# Editing a nanobody against a Spiroplasma short-chain dehydrogenase/reductase

The target, a short-chain dehydrogenase/reductase from Spiroplasma: MEKEFVVVTGASSGIGYGYCQWLLKQGYHIIGVSRHTEWAKELQQQFPEQTIVALSYDLSVPENCYALFEKIKQYHIVLFINNAGFGKKGLFITIPLADELKMINLNIQAVHILTKLFTQYFIEQKKGRIINISSLSAFFPGPGMATYYATKAYILSLSVAINTELKKTKSPVRVVTICPGATQTAFFKNSDFKNNKTLPGLMSLERFIKKSLPKALRIKRKNYLIIGWKNRSLKRLFRIIPQKSTLNYTYLIQTKD

The starting nanobody, numbered sequentially along the chain: QVQLVESGGGLVQAGGSLRLSCAASGRTFSIYIMAWFRQAPGKEREFVAAVNSDGKTEYADSVKGRFTISRDNAKNTVFLQMNSLKPEDTAVYYCAAVRFLPGLGGVTPPIYWGQGTQVTVSS

In silico complex, binder last:
């Protein structure tokens, strides 16, 4: 039986690592992509019968996106998860431009290139799925994290358009987007939230993984998923709030120490 | 703080109508977005309808065209007119007040909930 591989970018921590663990439990093999590959040892000990390929790439360099594709296209890949990305908190005028360009290169350019290459790859195989990790922040501007919110809006808009084309051309291939809540994303990736471990209503990483990935694998008609009824309700409520109020609220949350 | 008390629930036959009311106590009723949510047994709470202080409304797709939300700021009351009721509409209906003002920190905006009122639609 040919081994089925799932590619996960941003595999070393947070949602990406959690997806790797969940997929290994389901019998998949993993190609994990990150700057650092030490995480693979721990997972290999937990799953000794599985194949885990850990690759070190800086995906903010577009040539590395092509090199990754060339390196792994021989594997029997059935799923690609674009999870690599980062955010930087701060007023626009205070964040170094180099950090913003790196964020754009990783959150936008890498996702765009890999989505293109793997959509073509899966179309040739007549089977496969791409999962792009966006954010609830994709639905409105984010004073105090302006570039990050804009990059997540890009991912969502692009992915919904591609998935619509795939459905209209009757392709079996899908490009599905997961939109975690902004607080869930920050909690999972940011050590500054250690003092907030006891905040009520935060969804655990394990629970988020179990709710999001199985659903993203099953959906055929929906373009994106918002996990949690509170997050879904919040998005609807923002539609009837004056934009000034939404911007003021987001600014206060993002600039709060 | 705002306190919310729902009324108007009950048993109704499919195709019938009910009008839910929610009385709010508080001097600042006009600063809240008022909303109705519902929760059927074994299911997650779900959004039904909302109205802002200017009268703009939002509805869940499953109730659009059948339900109408309105508010009376002078009486600090929000209403949900429910027409063409279906057995799927059976749930506990919750009134909610949502505040989006400067100075509110936290993971999510605070939502103030009523105690809920039962609506049962028989086939």
């Amino acid at each position: 039986m040919e081994k089925e591989f799932v590619v996960v970018t941003g595999a070393s921590s947070g949602i990406g690592y959690g997806y790797c663990q969940w997929l290994l439990k389901q019998g998949y093999h993993i190609i994990g992509v990150s700057r650092h590959t030490e995480w693979a040892k721990e997972l290999q000990q937990q799953f000794p019968e599985q194949t885990i390929v850990a690759l070190s790439y800086d995906l903010s360099v577009p040539e590395n996106c092509y090199a990754l594709f060339e390196k792994i296209k021989q594997y029997h890949i059935v799923l690609f998860i674009n999870n690599a990305g980062f955010g930087k908190k701060g007023l626009f005028i205070t964040i170094p431009l180099a950090d913003e360009l790196k964020m754009i290169n990783l959150n936008i350019q890498a996702v765009h290139i890999l989505t293109k290459l793997f959509t073509q790859y899966f179309i040739e195989q007549k089977k496969g799925r791409i999962i792009n990790i966006s954010s609830l922040s994709a639905f409105f501007p984010g004073p105090g994290m302006a570039t990050y919110y804009a990059t997540k809006a890009y991912i969502l808009s692009l992915s919904v358009a591609i998935n619509t084309e795939l459905k209209k051309t009757k392709s079996p291939v899908r490009v599905v987007t997961i939109c975690p809540g902004a607080t869930q994303t920050a909690f999972f990736k940011n050590s500054d939230f250690k003092n907030n471990k006891t905040l009520p209503g935060l969804m655990s990483l394990e629970r988020f993984i179990k709710k999001s990935l199985p659903k993203a694998l099953r959906i055929k008609r929906k373009n994106y998923l918002i996990i949690g009824w509170k997050n879904r309700s919040l998005k609807r409520l923002f539609r009837i709030i004056p934009q000034k109020s939404t911007l003021n609220y987001t600014y206060l949350i993002q600039t709060k120490d | 703080q705002v306190q919310l008390v729902e009324s108007g629930g009950g048993l109704v036959q499919a195709g019938g109508s009910l009008r839910l009311s929610c009385a709010a106590s508080g001097r600042t009723f006009s600063i809240y977005i008022m909303a109705w949510f519902r929760q059927a047994p074994g299911k997650e709470r779900e959004f039904v309808a909302a109205v802002n202080s200017d009268g703009k409304t939002e509805y869940a797709d499953s109730v659009k065209g059948r339900f109408t939300i309105s508010r009376d700021n002078a009486k600090n009351t929000v209403f949900l007119q429910m027409n063409s009721l279906k057995p799927e509409d059976t749930a506990v209906y919750y009134c909610a007040a949502v505040r989006f003002l400067p100075g509110l920190g936290g993971v999510t905006p605070p939502i103030y909930w009523g105690q809920g009122t039962q609506v049962t639609v028989s086939s």

All structures and outcomes here come from computational prediction, not measurement.

## N to D at position 52, G to Q at 103, P to R at 109

Together these edits are likely a major setback. In the starting binder, N52 of CDR2 hydrogen-bonds to the backbone of target I240. In CDR3, G103 grazes target L252 and P109 rests against target L234 and Y249. New charges may suit these surroundings poorly, but the design has no reliable pose, so the cause remains open.

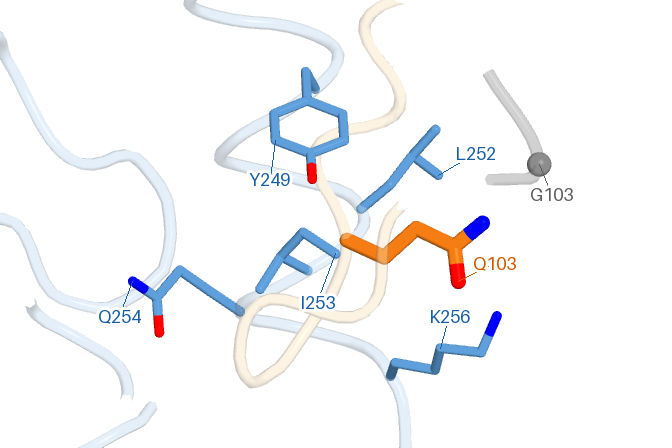
G to Q at position 103 near target Y249 and L252, with the variant laid onto the earlier pose (old side chain gray, new orange, target blue). These views use one predicted model apiece and draw its polar contacts as dashes; only those that persist from model to model count as bonds in the text.

## T to I at position 108, P to F at 109

This variant's affinity probably sinks below the running best. Binder I108 reaches target A182 and L199, while F109 keeps L234 and trades Y249 for L136. The pose shifts, and binder E44 loses its salt bridge to target K211. The added bulk may cost more in displacement than it earns in packing.

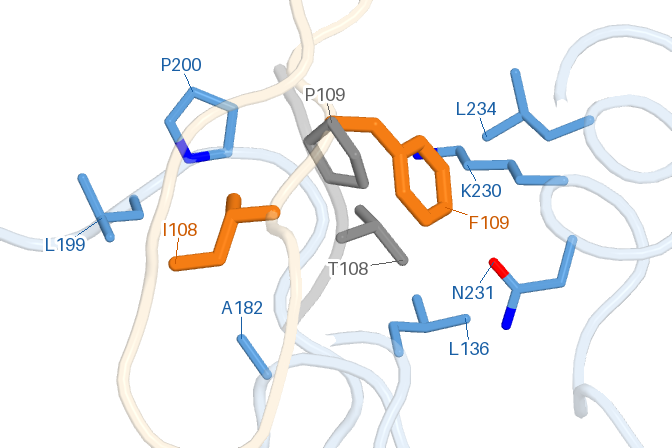
T to I at position 108 and P to F at 109 near target L136, A182 and L234, with the old binder laid onto the new pose.

## D to G at position 54, V to P at 107, T to L at 108

These edits are predicted to render the binder more potent, and all are carried forward. Binder P107 gives up the valine's contact with target L199, keeps T183 and gains a backbone hydrogen bond to Y249. Binder L108 lies against target G201, whereas the threonine only brushed Y249. Position 54 makes no lasting contact either way. Proline may stiffen CDR3 in a useful shape, though no edit is tested alone.

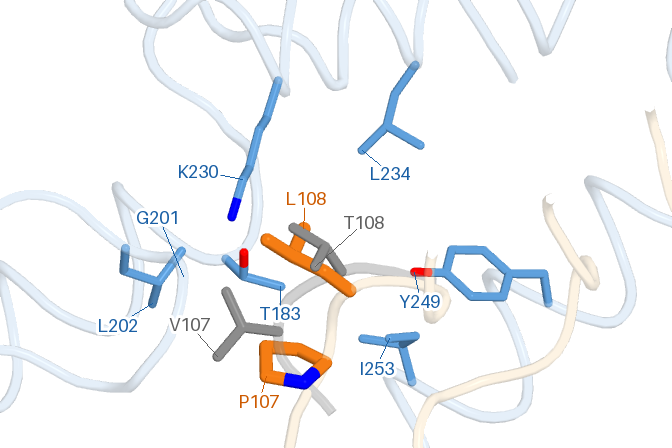
V to P at position 107 and T to L at 108 beside target T183, G201 and Y249.

## K to M at position 56, P to Q at 109

Given this pair, the variant is expected to fall far short of the running best. Binder M56 still touches target I240 but lacks the amine that bonded to the backbone of R239. Binder Q109 keeps target L234 and exchanges Y249 for P200. The pose moves and binder P107 loses its bond to target Y249, so lost hydrogen bonds may explain the decline.

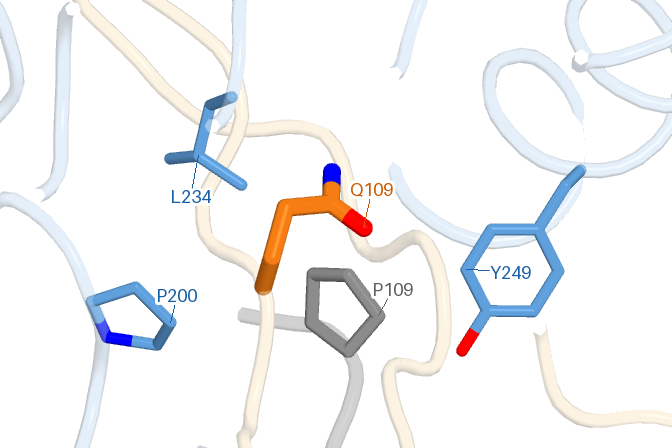
P to Q at position 109 among target P200, L234 and Y249.

## N to A at position 52, P to Q at 102, P to I at 107

In prediction, this variant performs much worse against the target than the running best. Binder A52 touches target I240 but loses the hydrogen bond, and Q102 abandons the proline's hold on Y249 and L252. Binder I107 adds contacts with target A182, F188 and L199, apparently too little compensation.

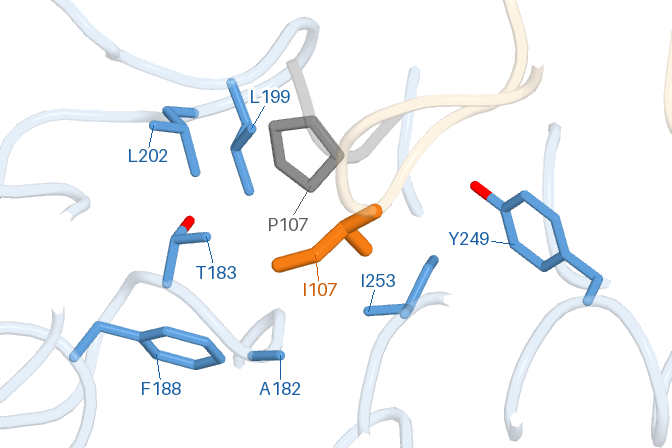
P to I at position 107 near target A182, F188 and L199.

## L to R at position 101, P to D at 110, I to E at 111

With these CDR3 edits, predicted binding improves, and the design becomes the running best. Binder R101 settles against target Y249, which the leucine only skimmed. Positions 110 and 111 previously had no stable contacts. Now D110 grazes target Y249, and E111 lies against L199 and forms a salt bridge with K230. That charge pairing plausibly helps, but the pose also shifts, bringing binder I33 and F47 onto target L237.

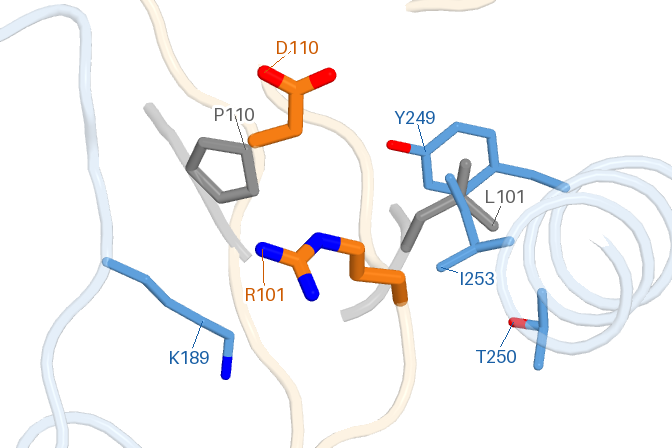
L to R at position 101 and P to D at 110 near target Y249, with the old binder laid onto the new pose.

## Y to E at position 59, F to Q at 100, L to F at 104

This combination is likely a large setback. Binder E59 preserves the backbone bond to target R236, and F104 preserves the leucine's contacts. Binder F100, however, sat among target L234, L237, F238 and I241. Of these, Q100 retains only F238, while bonding to T246. A polar amide probably substitutes poorly for a ring in this hydrophobic patch.

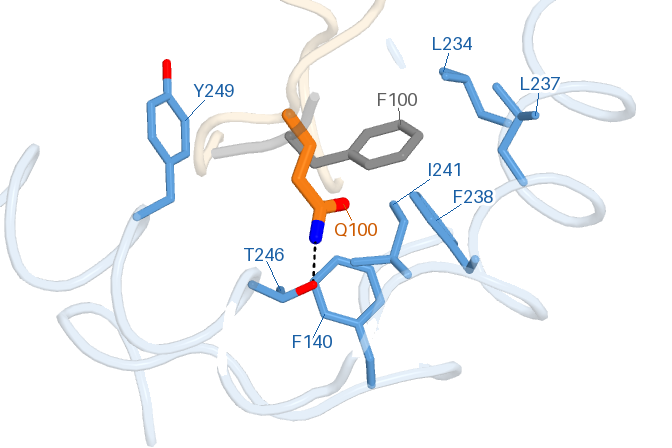
F to Q at position 100 beside target F238 and T246.

## A to N at position 50, F to Y at 100

The variant's affinity probably drops far below the running best. Binder N50 presses on target L237 and I240, which alanine hardly touched. Binder Y100 keeps the phenylalanine's partners and adds a backbone bond to target Y249. The contacts alone do not explain the loss, though burying polar groups among nonpolar residues may be costly.

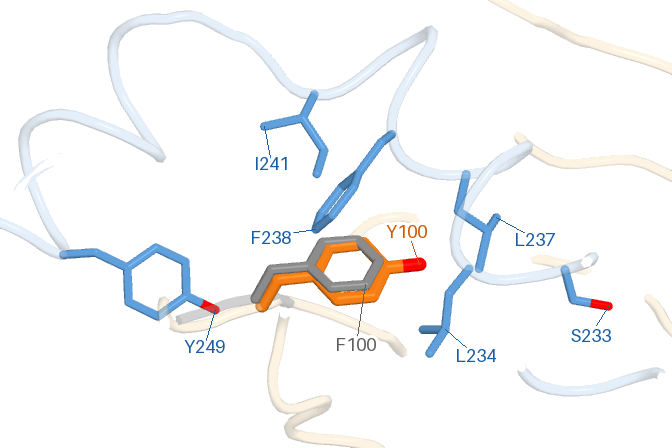
F to Y at position 100 among target L237, F238 and Y249.

## R to Y at position 99, R to S at 101

These edits are predicted to leave the binder much less potent. Both arginines lay against target Y249. Binder Y99 stays there and bonds to its backbone, but S101 loses contact, suggesting that serine is too short.

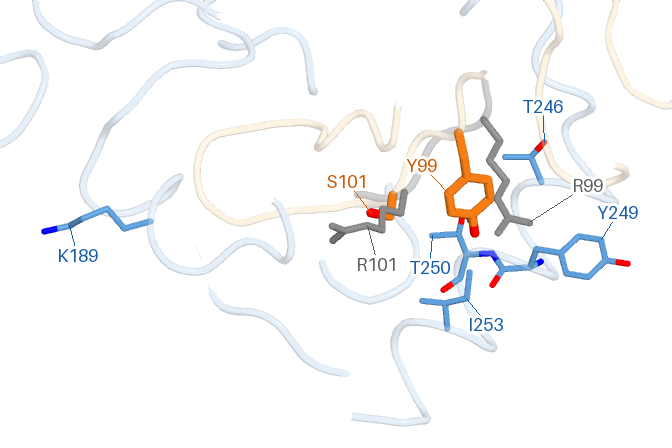
R to Y at position 99 and R to S at 101 near target Y249.

## Y to N at position 59, P to G at 102, L to E at 108

Given these edits, the design is expected to trail the running best in binding. Binder N59 keeps the backbone bond to target R236, and E108 still meets A182. Binder P102 had rested on target M145 and T250, whereas G102 makes only glancing contacts. Binder L104 also leaves target G87 and K88, perhaps because glycine loosens the loop.

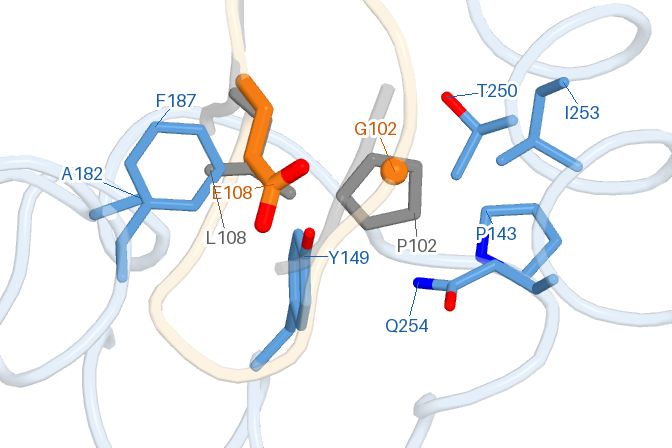
P to G at position 102 and L to E at 108 near target A182 and T250.

## E to W at position 58, L to W at 108, E to V at 111

Against the target, the modelled variant fares far worse than the running best. The edits remove the acids that paired with target R236 and R239 (binder E58) and K230 (binder E111), and enlarge the side chain that met A182. Lost salt bridges are a plausible cause, but no dependable pose emerges.

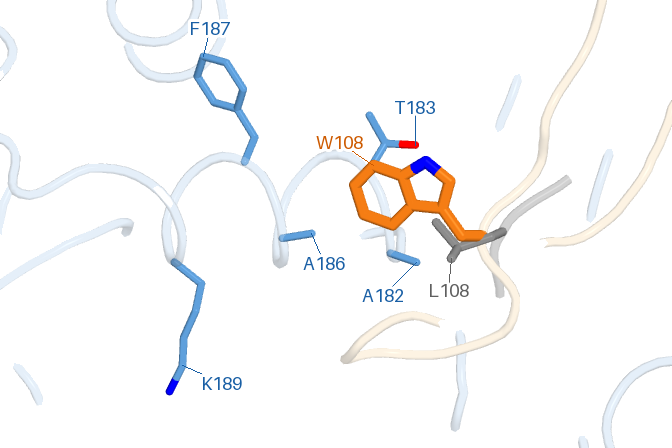
L to W at position 108 near target A182 and F187.

## F to S at position 100, P to G at 109, Y to W at 112

With these edits, predicted binding weakens sharply. Binder S100 surrenders the hydrophobic patch and only brushes target I241 and S245, while G109 loses L234. Position 112 has no steady partner before or after. The pose shifts, probably because the smaller residues leave nonpolar surface unfilled.

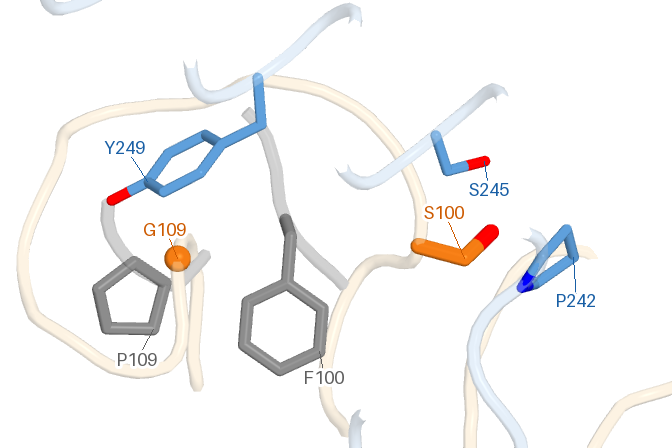
F to S at position 100 and P to G at 109 near target S245 and Y249, with the old binder laid onto the new pose.

## R to N at position 99, L to I at 104

This pair is likely a wash and is not kept. Binder N99 still lies against target Y249. Binder I104 keeps target G87 and M145 and swaps K88 for F187. The backbone bond to target Y148 passes from binder position 104 to G105, which may explain the tolerance.

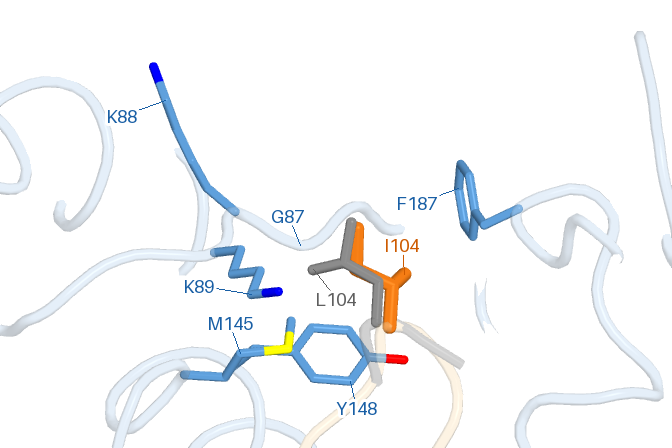
L to I at position 104 beside target G87, M145 and F187.

## G to D at position 54, G to F at 103

This variant's affinity probably rises above the running best, and both edits are kept. The restored binder D54 only grazes target P242. Binder F103 retains the glycine's backbone bond to target Y149 and adds a ring against A182, F187, F188 and D192. Binder P102 also gains target Y249, L252 and I253. Aromatic packing is the likelier source of the gain, though it is not isolated.

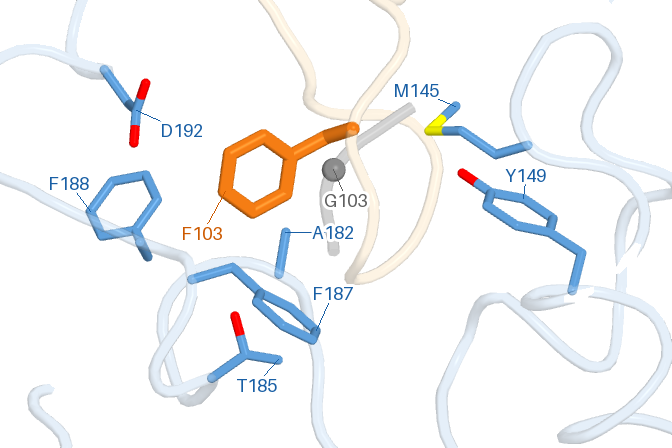
G to F at position 103 among target A182, F187 and F188.

## What the target wants

The best design overall, predicted with a confident interface to bind far better than the start: QVQLVESGGGLVQAGGSLRLSCAASGRTFSIYIMAWFRQAPGKEREFVAAVNSDGKTEYADSVKGRFTISRDNAKNTVFLQMNSLKPEDTAVYYCAAVRFRPFLGGPLPDEYWGQGTQVTVSS

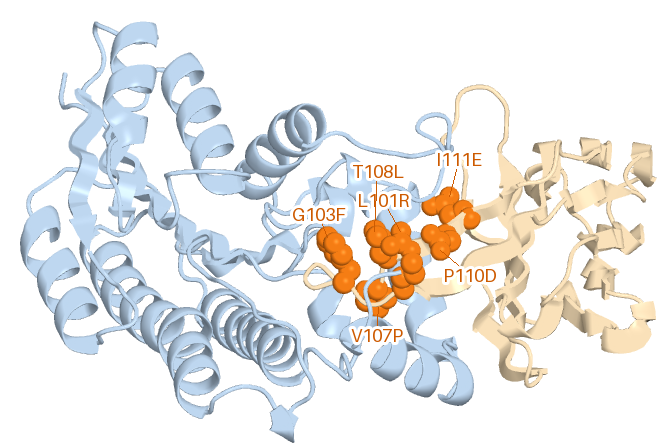
The final complex, with the target pale blue, the binder pale orange and side chains that differ from the start as orange spheres.

The predictions favor a largely hydrophobic CDR3. Binder F100 fills the patch at target L234, L237, F238 and I241, F103 meets F187 and F188, and an aliphatic residue at 104 covers M145. Prolines suit binder positions 102, 107 and 109, and a long side chain seems useful at 101. Framework residues F37 and W113 cover target W229.

Around this core, the predictions favor acids at binder positions 44, 58 and 111, facing target R232, R236, R239 and K230. Binder N52 and K56 supply hydrogen bonds to the target backbone at I240 and R239.

They disfavor designs that put polar or small residues at binder position 100, replace P102 or P109, or remove those acids and donors. Since the edits come in groups, each preference is an inference.